# Changes to a nanobody against an Hpt domain-containing protein from Euryhalocaulis

Target sequence: MDEDEARRSTEQAIALFRSRFIERCANDAEAVRAWRKGRLSDDQDIISRLHKLAGLAGTFGFPELGREAAGIEDALSDGDEVSDAAWDSFLTRVDDVVSGSEDPVQGNPGE

Starting nanobody, numbered sequentially like the target: QVQLVESGGGLVRTGGSLRLSCAASGSNTSILLAKWYRQAPGLQREWIATIANNGAARYASSVEGRFTGSRENEETVYLYLNNLEPEDTAVYYCEVLIASDFSLYWGQGTQVTVSS

This is the structural model for those sequences.
């Protein structure tokens, strides 16, 4: 197999799963917004969503989103308040990822 | 409950070969994407390979041409380590994206030791 062809095929597969990740981000943002408004009461569900999002984001080319999710996850797990600014930054970044306004960072996903 | 087990490590001479296995067990444990990492004592974890569900693979330059990733089936991937050198000595880990819950899992690692 041609090494360039194998690289392109691998990148195409990752890109396919990226769209599923983006759908998850949209669903997570919806849950976070509902939870912040008091429409959902499951704090552990929100922490779990942030944890999983933080773990996946770098793999799909969104390391900044991952860092923001991890920071909020850590604060909530510690019982600390999360500022409106931190929430707004995170949710805006999710919206940018979902809309395609923030493009994925290219390269080896584990480095 | 997904459980991920790496196996196949061991002691081998320089120039030798090993086959590492990464197997997911539990209900509905299809692997969408697998990545292999290694970590030598005192060093940072190093990405070495990515294997997609279609069998396509990418490799770090440090192992390209010597290591080959493949899929056994939907729940198991292999990493073939050829022409091993002492510098390949490390604990090897796999990280997998599981289809059923779209979540990442890590195994416990398997030790590879290459003697001169």
């Amino acid at each position: 197999m041609d090494e360039d062809e194998a690289r392109r095929s691998t990148e195409q597969a990752i890109a396919l799963f990226r769209s599923r990740f983006i759908e998850r981000c949209a669903n997570d943002a919806e849950a976070v917004r509902a939870w912040r408004k008091g429409r959902l009461s499951d704090d552990q569900d929100i922490i779990s969503r942030l944890h999983k999002l933080a773990g996946l984001a770098g793999t799909f080319g969104f390391p900044e989103l991952g860092r923001e999710a991890a920071g909020i996850e850590d604060a909530l797990s510690d019982g600390d308040e999360v500022s409106d600014a931190a929430w707004d930054s995170f949710l805006t970044r999710v919206d940018d990822v979902v809309s395609g306004s923030e493009d994925p960072v290219q390269g080896n996903p584990g480095e | 409950q997904v459980q991920l087990v790496e196996s196949g490590g061991g002691l081998v001479r320089t120039g030798g070969s090993l086959r590492l296995s990464c197997a997911a067990s539990g209900s509905n444990t299809s692997i969408l994407l697998a990545k292999w990492y290694r970590q030598a004592p005192g060093l940072q974890r190093e990405w070495i390979a990515t294997i997609a569900n279609n069998g396509a693979a990418r490799y770090a330059s440090s192992v390209e041409g010597r290591f080959t990733g493949s899929r056994e089936n939907e729940e198991t991937v292999y990493l073939y380590l050829n022409n091993l050198e002492p510098e390949d000595t490390a604990v090897y880990y796999c990280e997998v994206l599981i289809a059923s819950d779209f979540s990442l899992y890590w195994g416990q690692g398997t030790q590879v030791t290459v003697s001169s």

All structures and outcomes here were computed, not measured, with each effect resting on how a predicted interface was rated.

## Round 1: D101→W, S103→G

With D101→W and S103→G, predicted engagement with the target faded relative to the starting design. Both CDR3 residues had only grazed the target, D101 at R24 and S103 at R24 and K52. Losing an acid near these basic residues, or loosening the loop with glycine, may have hurt, but the variant could not be placed reliably. The starting design remained the current lead.

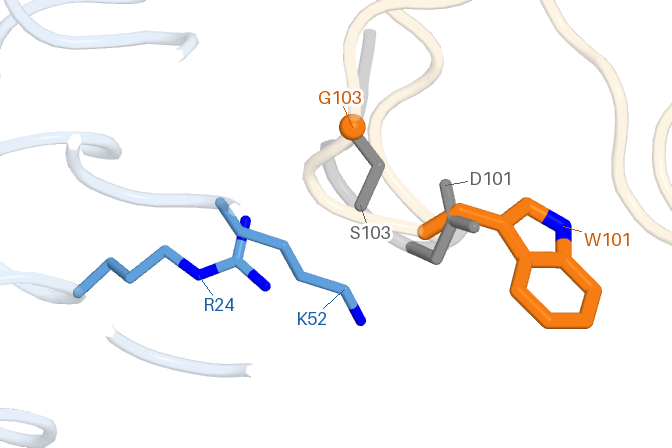
D101→W and S103→G laid onto the earlier pose near target R24 and K52, with old side chains gray, new ones orange and target residues blue. Here and below, any dashes link polar atoms that lie close in one sampled model; the discussion ignores those that don't recur across predictions.

## Round 2: L32→F, L33→I, S103→P

L32→F, L33→I and S103→P were likely detrimental to binding and were dropped. In CDR1, L32 had rested against the target's F17 and L33 against its I14. The replacements stayed hydrophobic but differed in shape, while proline constrained CDR3. No dependable complex emerged to show which mattered.

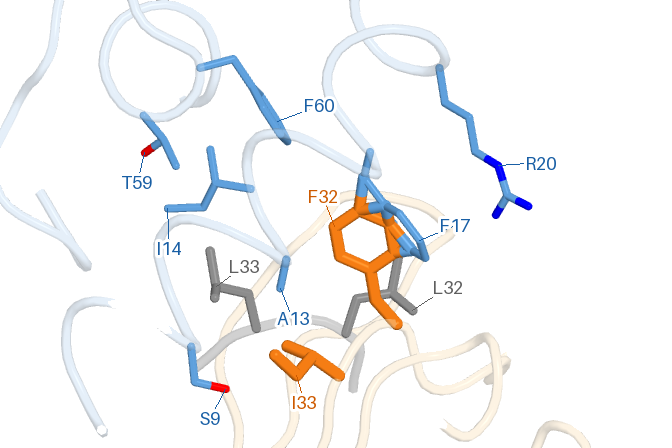
L32→F and L33→I among target I14, F17, T59 and F60.

## Round 3: K35→A, N53→D, A57→V

The predicted outcome of K35→A, N53→D and A57→V was a loss of binding, so the current lead stood. K35 in CDR1 had hydrogen-bonded to the target's T59 and P109 backbone, which an alanine side chain cannot do. In CDR2, N53 had lain against target F17, an unpromising neighbor for a charge, and A57's backbone had bonded to target T10. The variant's placement was uncertain.

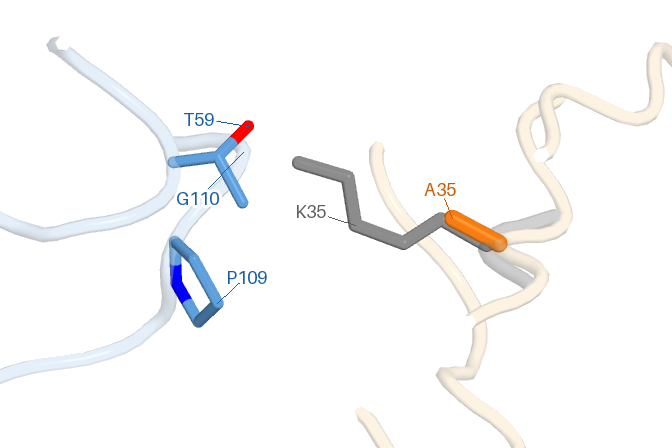
K35→A laid onto the earlier pose beside target T59, P109 and G110.

## Round 4: K35→H, A56→S

The variant with K35→H and A56→S had higher predicted affinity and became the current lead. H35 kept the hydrogen bond to the target's T59 and traded the bond to P109 for packing against both residues. In CDR2, S56 still sat against target S9 and T10 and added hydrogen bonds to T10's side chain and backbone. Either the ring or the new hydroxyl could have helped, although framework residue W47 lost contact with target G110.

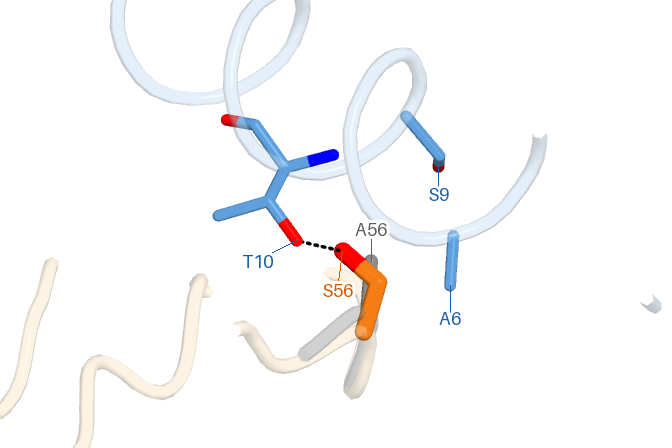
A56→S beside target A6, S9 and T10.

## Round 5: L33→F, D101→A, F102→W

The binder bearing L33→F, D101→A and F102→W was predicted to engage less tightly than the current lead and was set aside. F33 added the target's A13 and F17 to leucine's contacts with I14 and F60. A101 only brushed target K52. In CDR3, F102 had nestled among target F17, R20, F21, L56 and F60, whereas W102 gave up F17 and leaned on R24. The larger rings may have fitted less well, but the contacts did not clearly explain the loss.

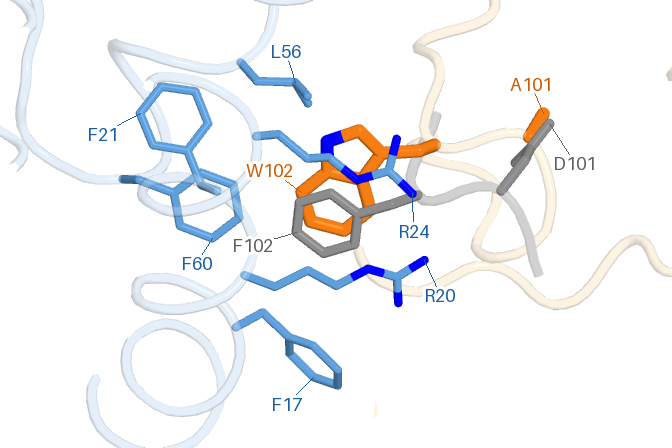
F102→W and D101→A with target F17, R20, F21, R24, L56 and F60.

## Round 6: L33→F, A57→R, A99→D

Engagement likely weakened with L33→F, A57→R and A99→D, and none was kept. This time F33 left the target's I14 and lay against T59 and F60. R57 retained the backbone bond to target T10. In CDR3, D99 turned a glancing contact with target R20 into a salt bridge and a backbone hydrogen bond. Elsewhere, R58 bonded to target N108 and S103 settled against K52. These added contacts did not account for the decline.

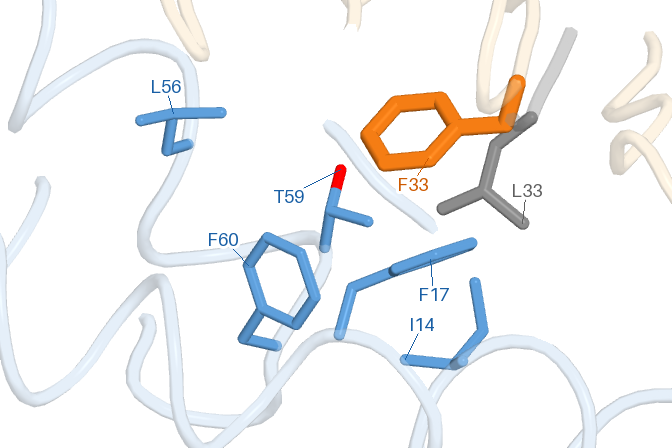
L33→F among target I14, F17, L56, T59 and F60.

## Round 7: L33→I, F102→V, S103→I

L33→I, F102→V and S103→I were likely highly detrimental to binding and were discarded. No reliable arrangement was found. Valine probably could not fill the space F102 had occupied among the target's aromatic residues, though branching at binder positions 33 and 103 may also have contributed.

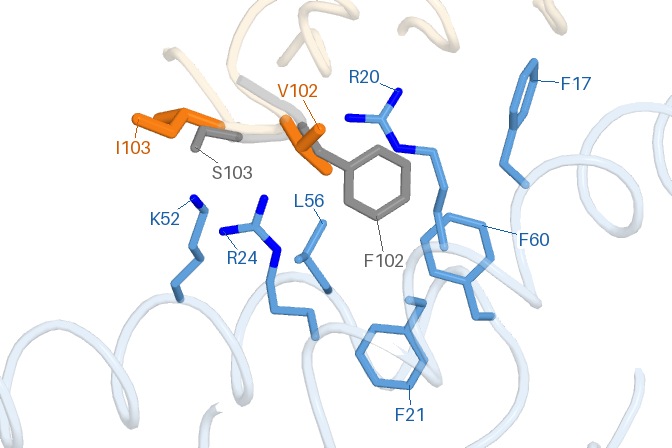
F102→V and S103→I laid onto the earlier pose near target F17, F21, K52, L56 and F60.

## Round 8: N53→Y, R58→Y, D101→S

The computed outcome of N53→Y, R58→Y and D101→S was a large loss of binding, leaving the current lead in place. Tyrosine could not reproduce the salt bridge from R58 in CDR2 to the target's E11, and Y53 added bulk beside target F17. S101 removed a charge near target R24. With the docking uncertain, the cause stayed open.

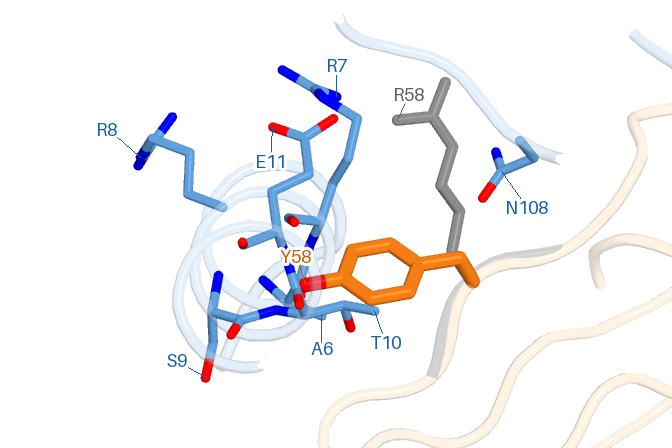
R58→Y laid onto the earlier pose near target R7, T10, E11 and N108.

## Round 9: A57→G, A99→E, L104→F

Predicted affinity was higher with A57→G, A99→E and L104→F, and this variant became the current lead. G57 preserved the backbone bond to the target's T10, which needed no side chain. E99 bonded through its backbone to target R20, without a salt bridge. In CDR3, F104 kept leucine's contacts with target G55 and L56 and extended to T59, which the binder's L33 now also touched. A broad ring plausibly covered this helix face better, though its effect was not isolated.

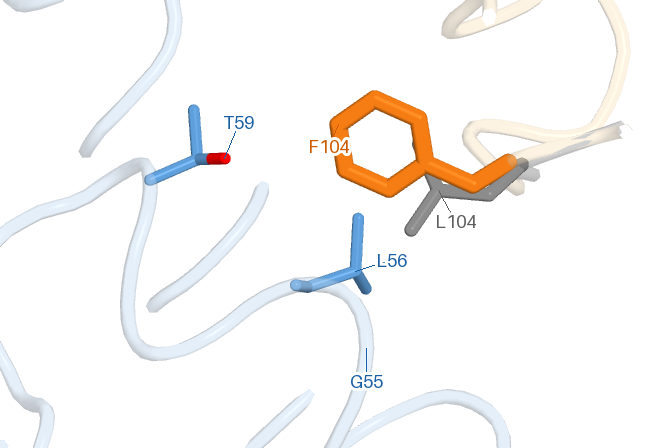
L104→F against target G55, L56 and T59.

## Round 10: R58→Q, F102→Y, S103→R

The binder bearing R58→Q, F102→Y and S103→R was predicted to engage far less tightly and was dropped. Its position on the target was unresolved. Q58 gave up the charge that had paired with target E11, Y102 brought a hydroxyl to a largely nonpolar site, and R103 put positive charge near target R24 and K52. Any of these could have contributed.

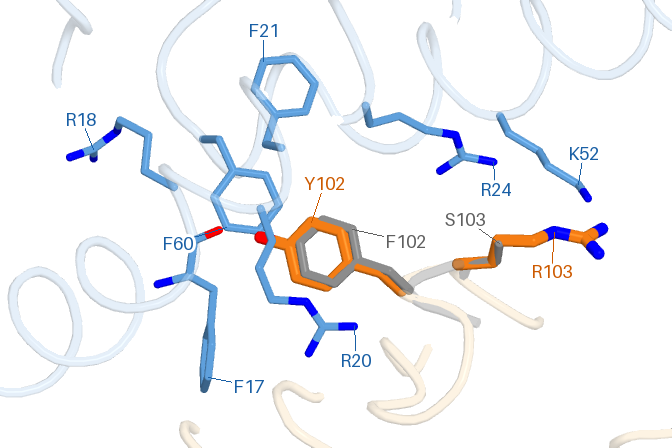
F102→Y and S103→R laid onto the earlier pose near target F17, R20, F21, R24 and K52.

## Round 11: L32→W, H35→Q, F102→H

Engagement likely fell sharply with L32→W, H35→Q and F102→H, so the current lead held. The model found no convincing complex. Tryptophan may have crowded the target's F17, glutamine lacked the ring that had rested on target P109, and histidine was a smaller, more polar substitute for F102.

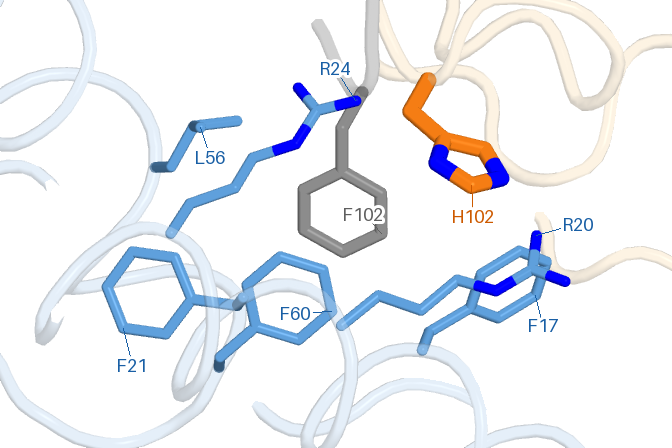
F102→H among target F17, R20, F21, R24, L56 and F60.

## Round 12: L33→M, A52→V, S103→A

L33→M, A52→V and S103→A were likely beneficial for binding and formed the new current lead. L33 had by then contacted only the target's T59, whereas M33 spanned I14, F17, T59 and F60, perhaps helped by its flexible, unbranched chain. V52 in CDR2 added target A13 to its contact with T10. A103 settled against target K52, and the binder's D101 gained a salt bridge to that lysine. The gain came even though S56 lost its hydrogen bonds to T10 and L97 lost contact with F60.

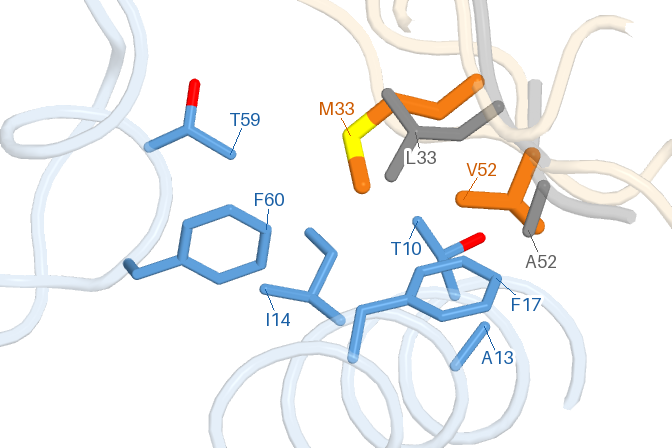
L33→M and A52→V with target T10, A13, I14, F17, T59 and F60.

## Round 13: S56→Q, D101→E, F102→D

The predicted outcome of S56→Q, D101→E and F102→D was a steep loss of binding, and all were discarded. No trustworthy placement emerged. Putting an acid among the target's F17, F21, L56 and F60 was a plausible cause. The longer Q56 and E101 might also have upset the hydrogen bond to target S9 and the salt bridge to K52, respectively.

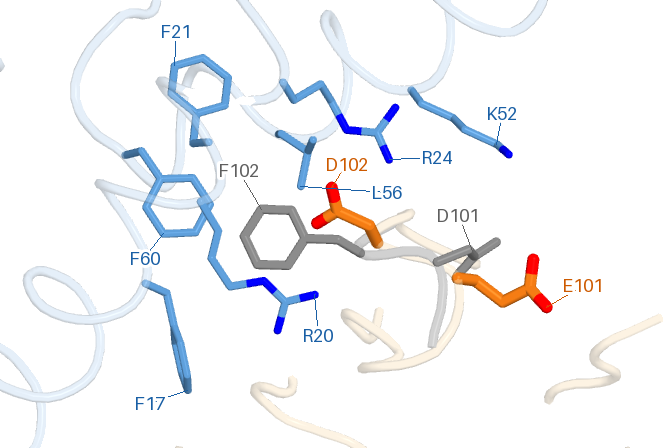
F102→D and D101→E laid onto the earlier pose near target F17, F21, R24, K52 and F60.

## Round 14: N54→Q, R58→I, F102→E

The variant with N54→Q, R58→I and F102→E had much lower predicted affinity and was not kept. In CDR2, N54 had hydrogen-bonded to the target's S9, and R58 had touched T10 and bonded to the G107 backbone. The new geometry was uncertain, but the nearby target arginines probably could not compensate for replacing F102's ring with an acid.

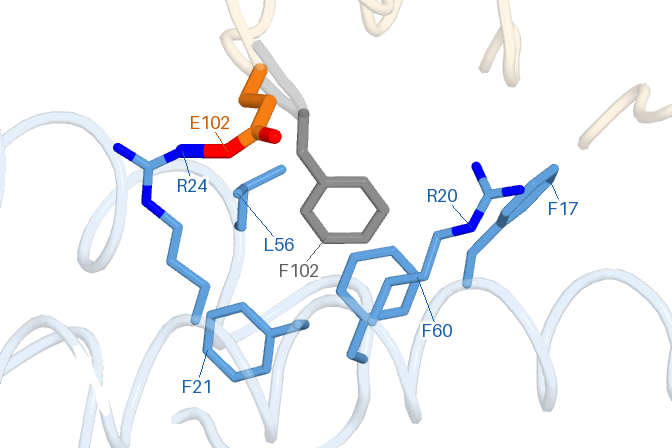
F102→E among target F17, R20, F21, R24, L56 and F60.

## Round 15: A34→V, R58→A

The binder bearing A34→V and R58→A was predicted to engage more tightly and became the current lead. Position 34 in CDR1 had no consistent target contact either way, so any effect was presumably indirect. A58 lost the bond to target G107 but sat against R7 and T10, bonding to T10 through its backbone. The binder's H35 and Y37 gained contact with target G110, Y37 also by a hydrogen bond, while contacts from Y37 to P109, V52 to T10 and N54 to S9 disappeared. A small residue at 58 may have let CDR2 sit closer, and the arginine was evidently dispensable here.

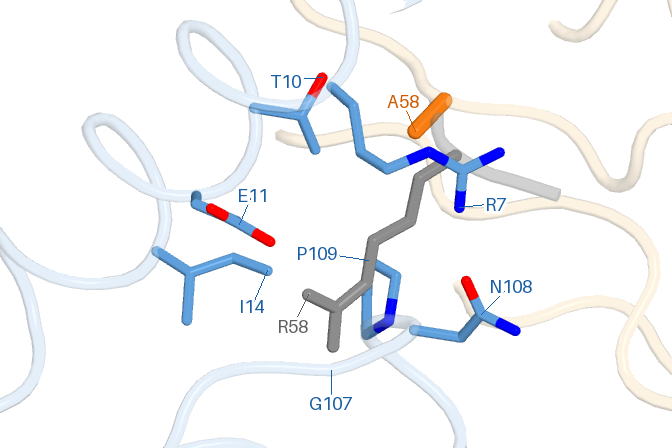
R58→A near target R7, T10, E11 and G107.

## Round 16: L32→F, T50→M

With L32→F and T50→M, engagement likely dropped steeply, and the current lead stood. L32 had rested on the target's F17, and T50 in CDR2 on its P109. Either larger side chain might have crowded its partner, but the variant could not be docked with confidence.

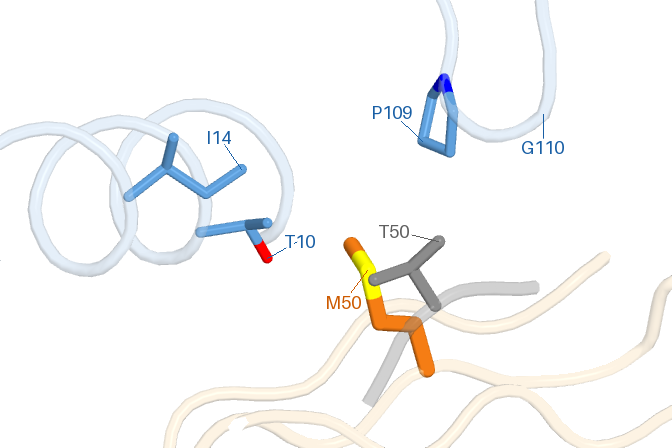
T50→M near target T10, I14, P109 and G110.

## The resulting design

The best design was the round 15 variant, which carried the changes from rounds 4, 9, 12 and 15. It had a confidently modelled interface and was predicted to bind far better than the start.

Its sequence: QVQLVESGGGLVRTGGSLRLSCAASGSNTSILMVHWYRQAPGLQREWIATIVNNGSGAYASSVEGRFTGSRENEETVYLYLNNLEPEDTAVYYCEVLIESDFAFYWGQGTQVTVSS

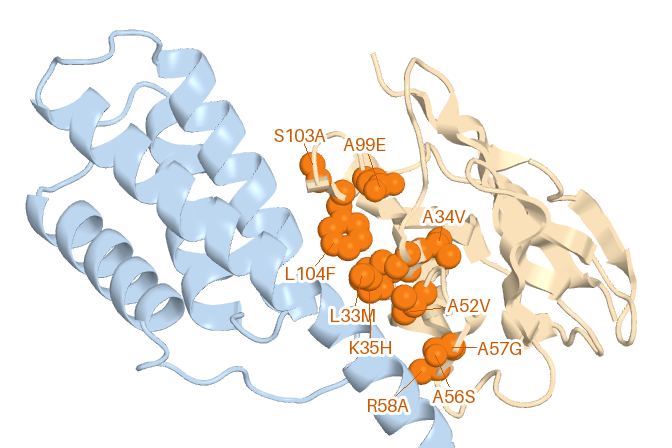
The whole final complex, with the target pale blue, the binder pale orange and side chains that differ from the start as orange spheres.

## What the predictions favored

The predictions favored hydrophobic coverage of the target's I14, F17, F21, L56, T59 and F60, supplied by the binder's L32, M33, F102 and F104. Every variant that replaced F102 fared worse, as did those with an aromatic at 32 or with isoleucine or phenylalanine at 33. All carried other changes, so these were patterns rather than isolated effects.

Along the target's R7 to A13, the predictions favored compact binder residues, namely V52, S56, G57 and A58, with backbone hydrogen bonds doing much of the work. The binder's H35 bonded to target T59 and, with Y37, W47 and T50, held the target's N108 to E111 loop. Near target R20, R24 and K52, the favored combination was acidic E99 and D101 with a small A103.

The changes to avoid were chiefly charge, polarity or a different size at binder position 102, loss of the acid at 101, and added bulk at 32, 103 or within CDR2 beyond V52. Extra contacts alone, even a salt bridge, did not ensure better predicted binding.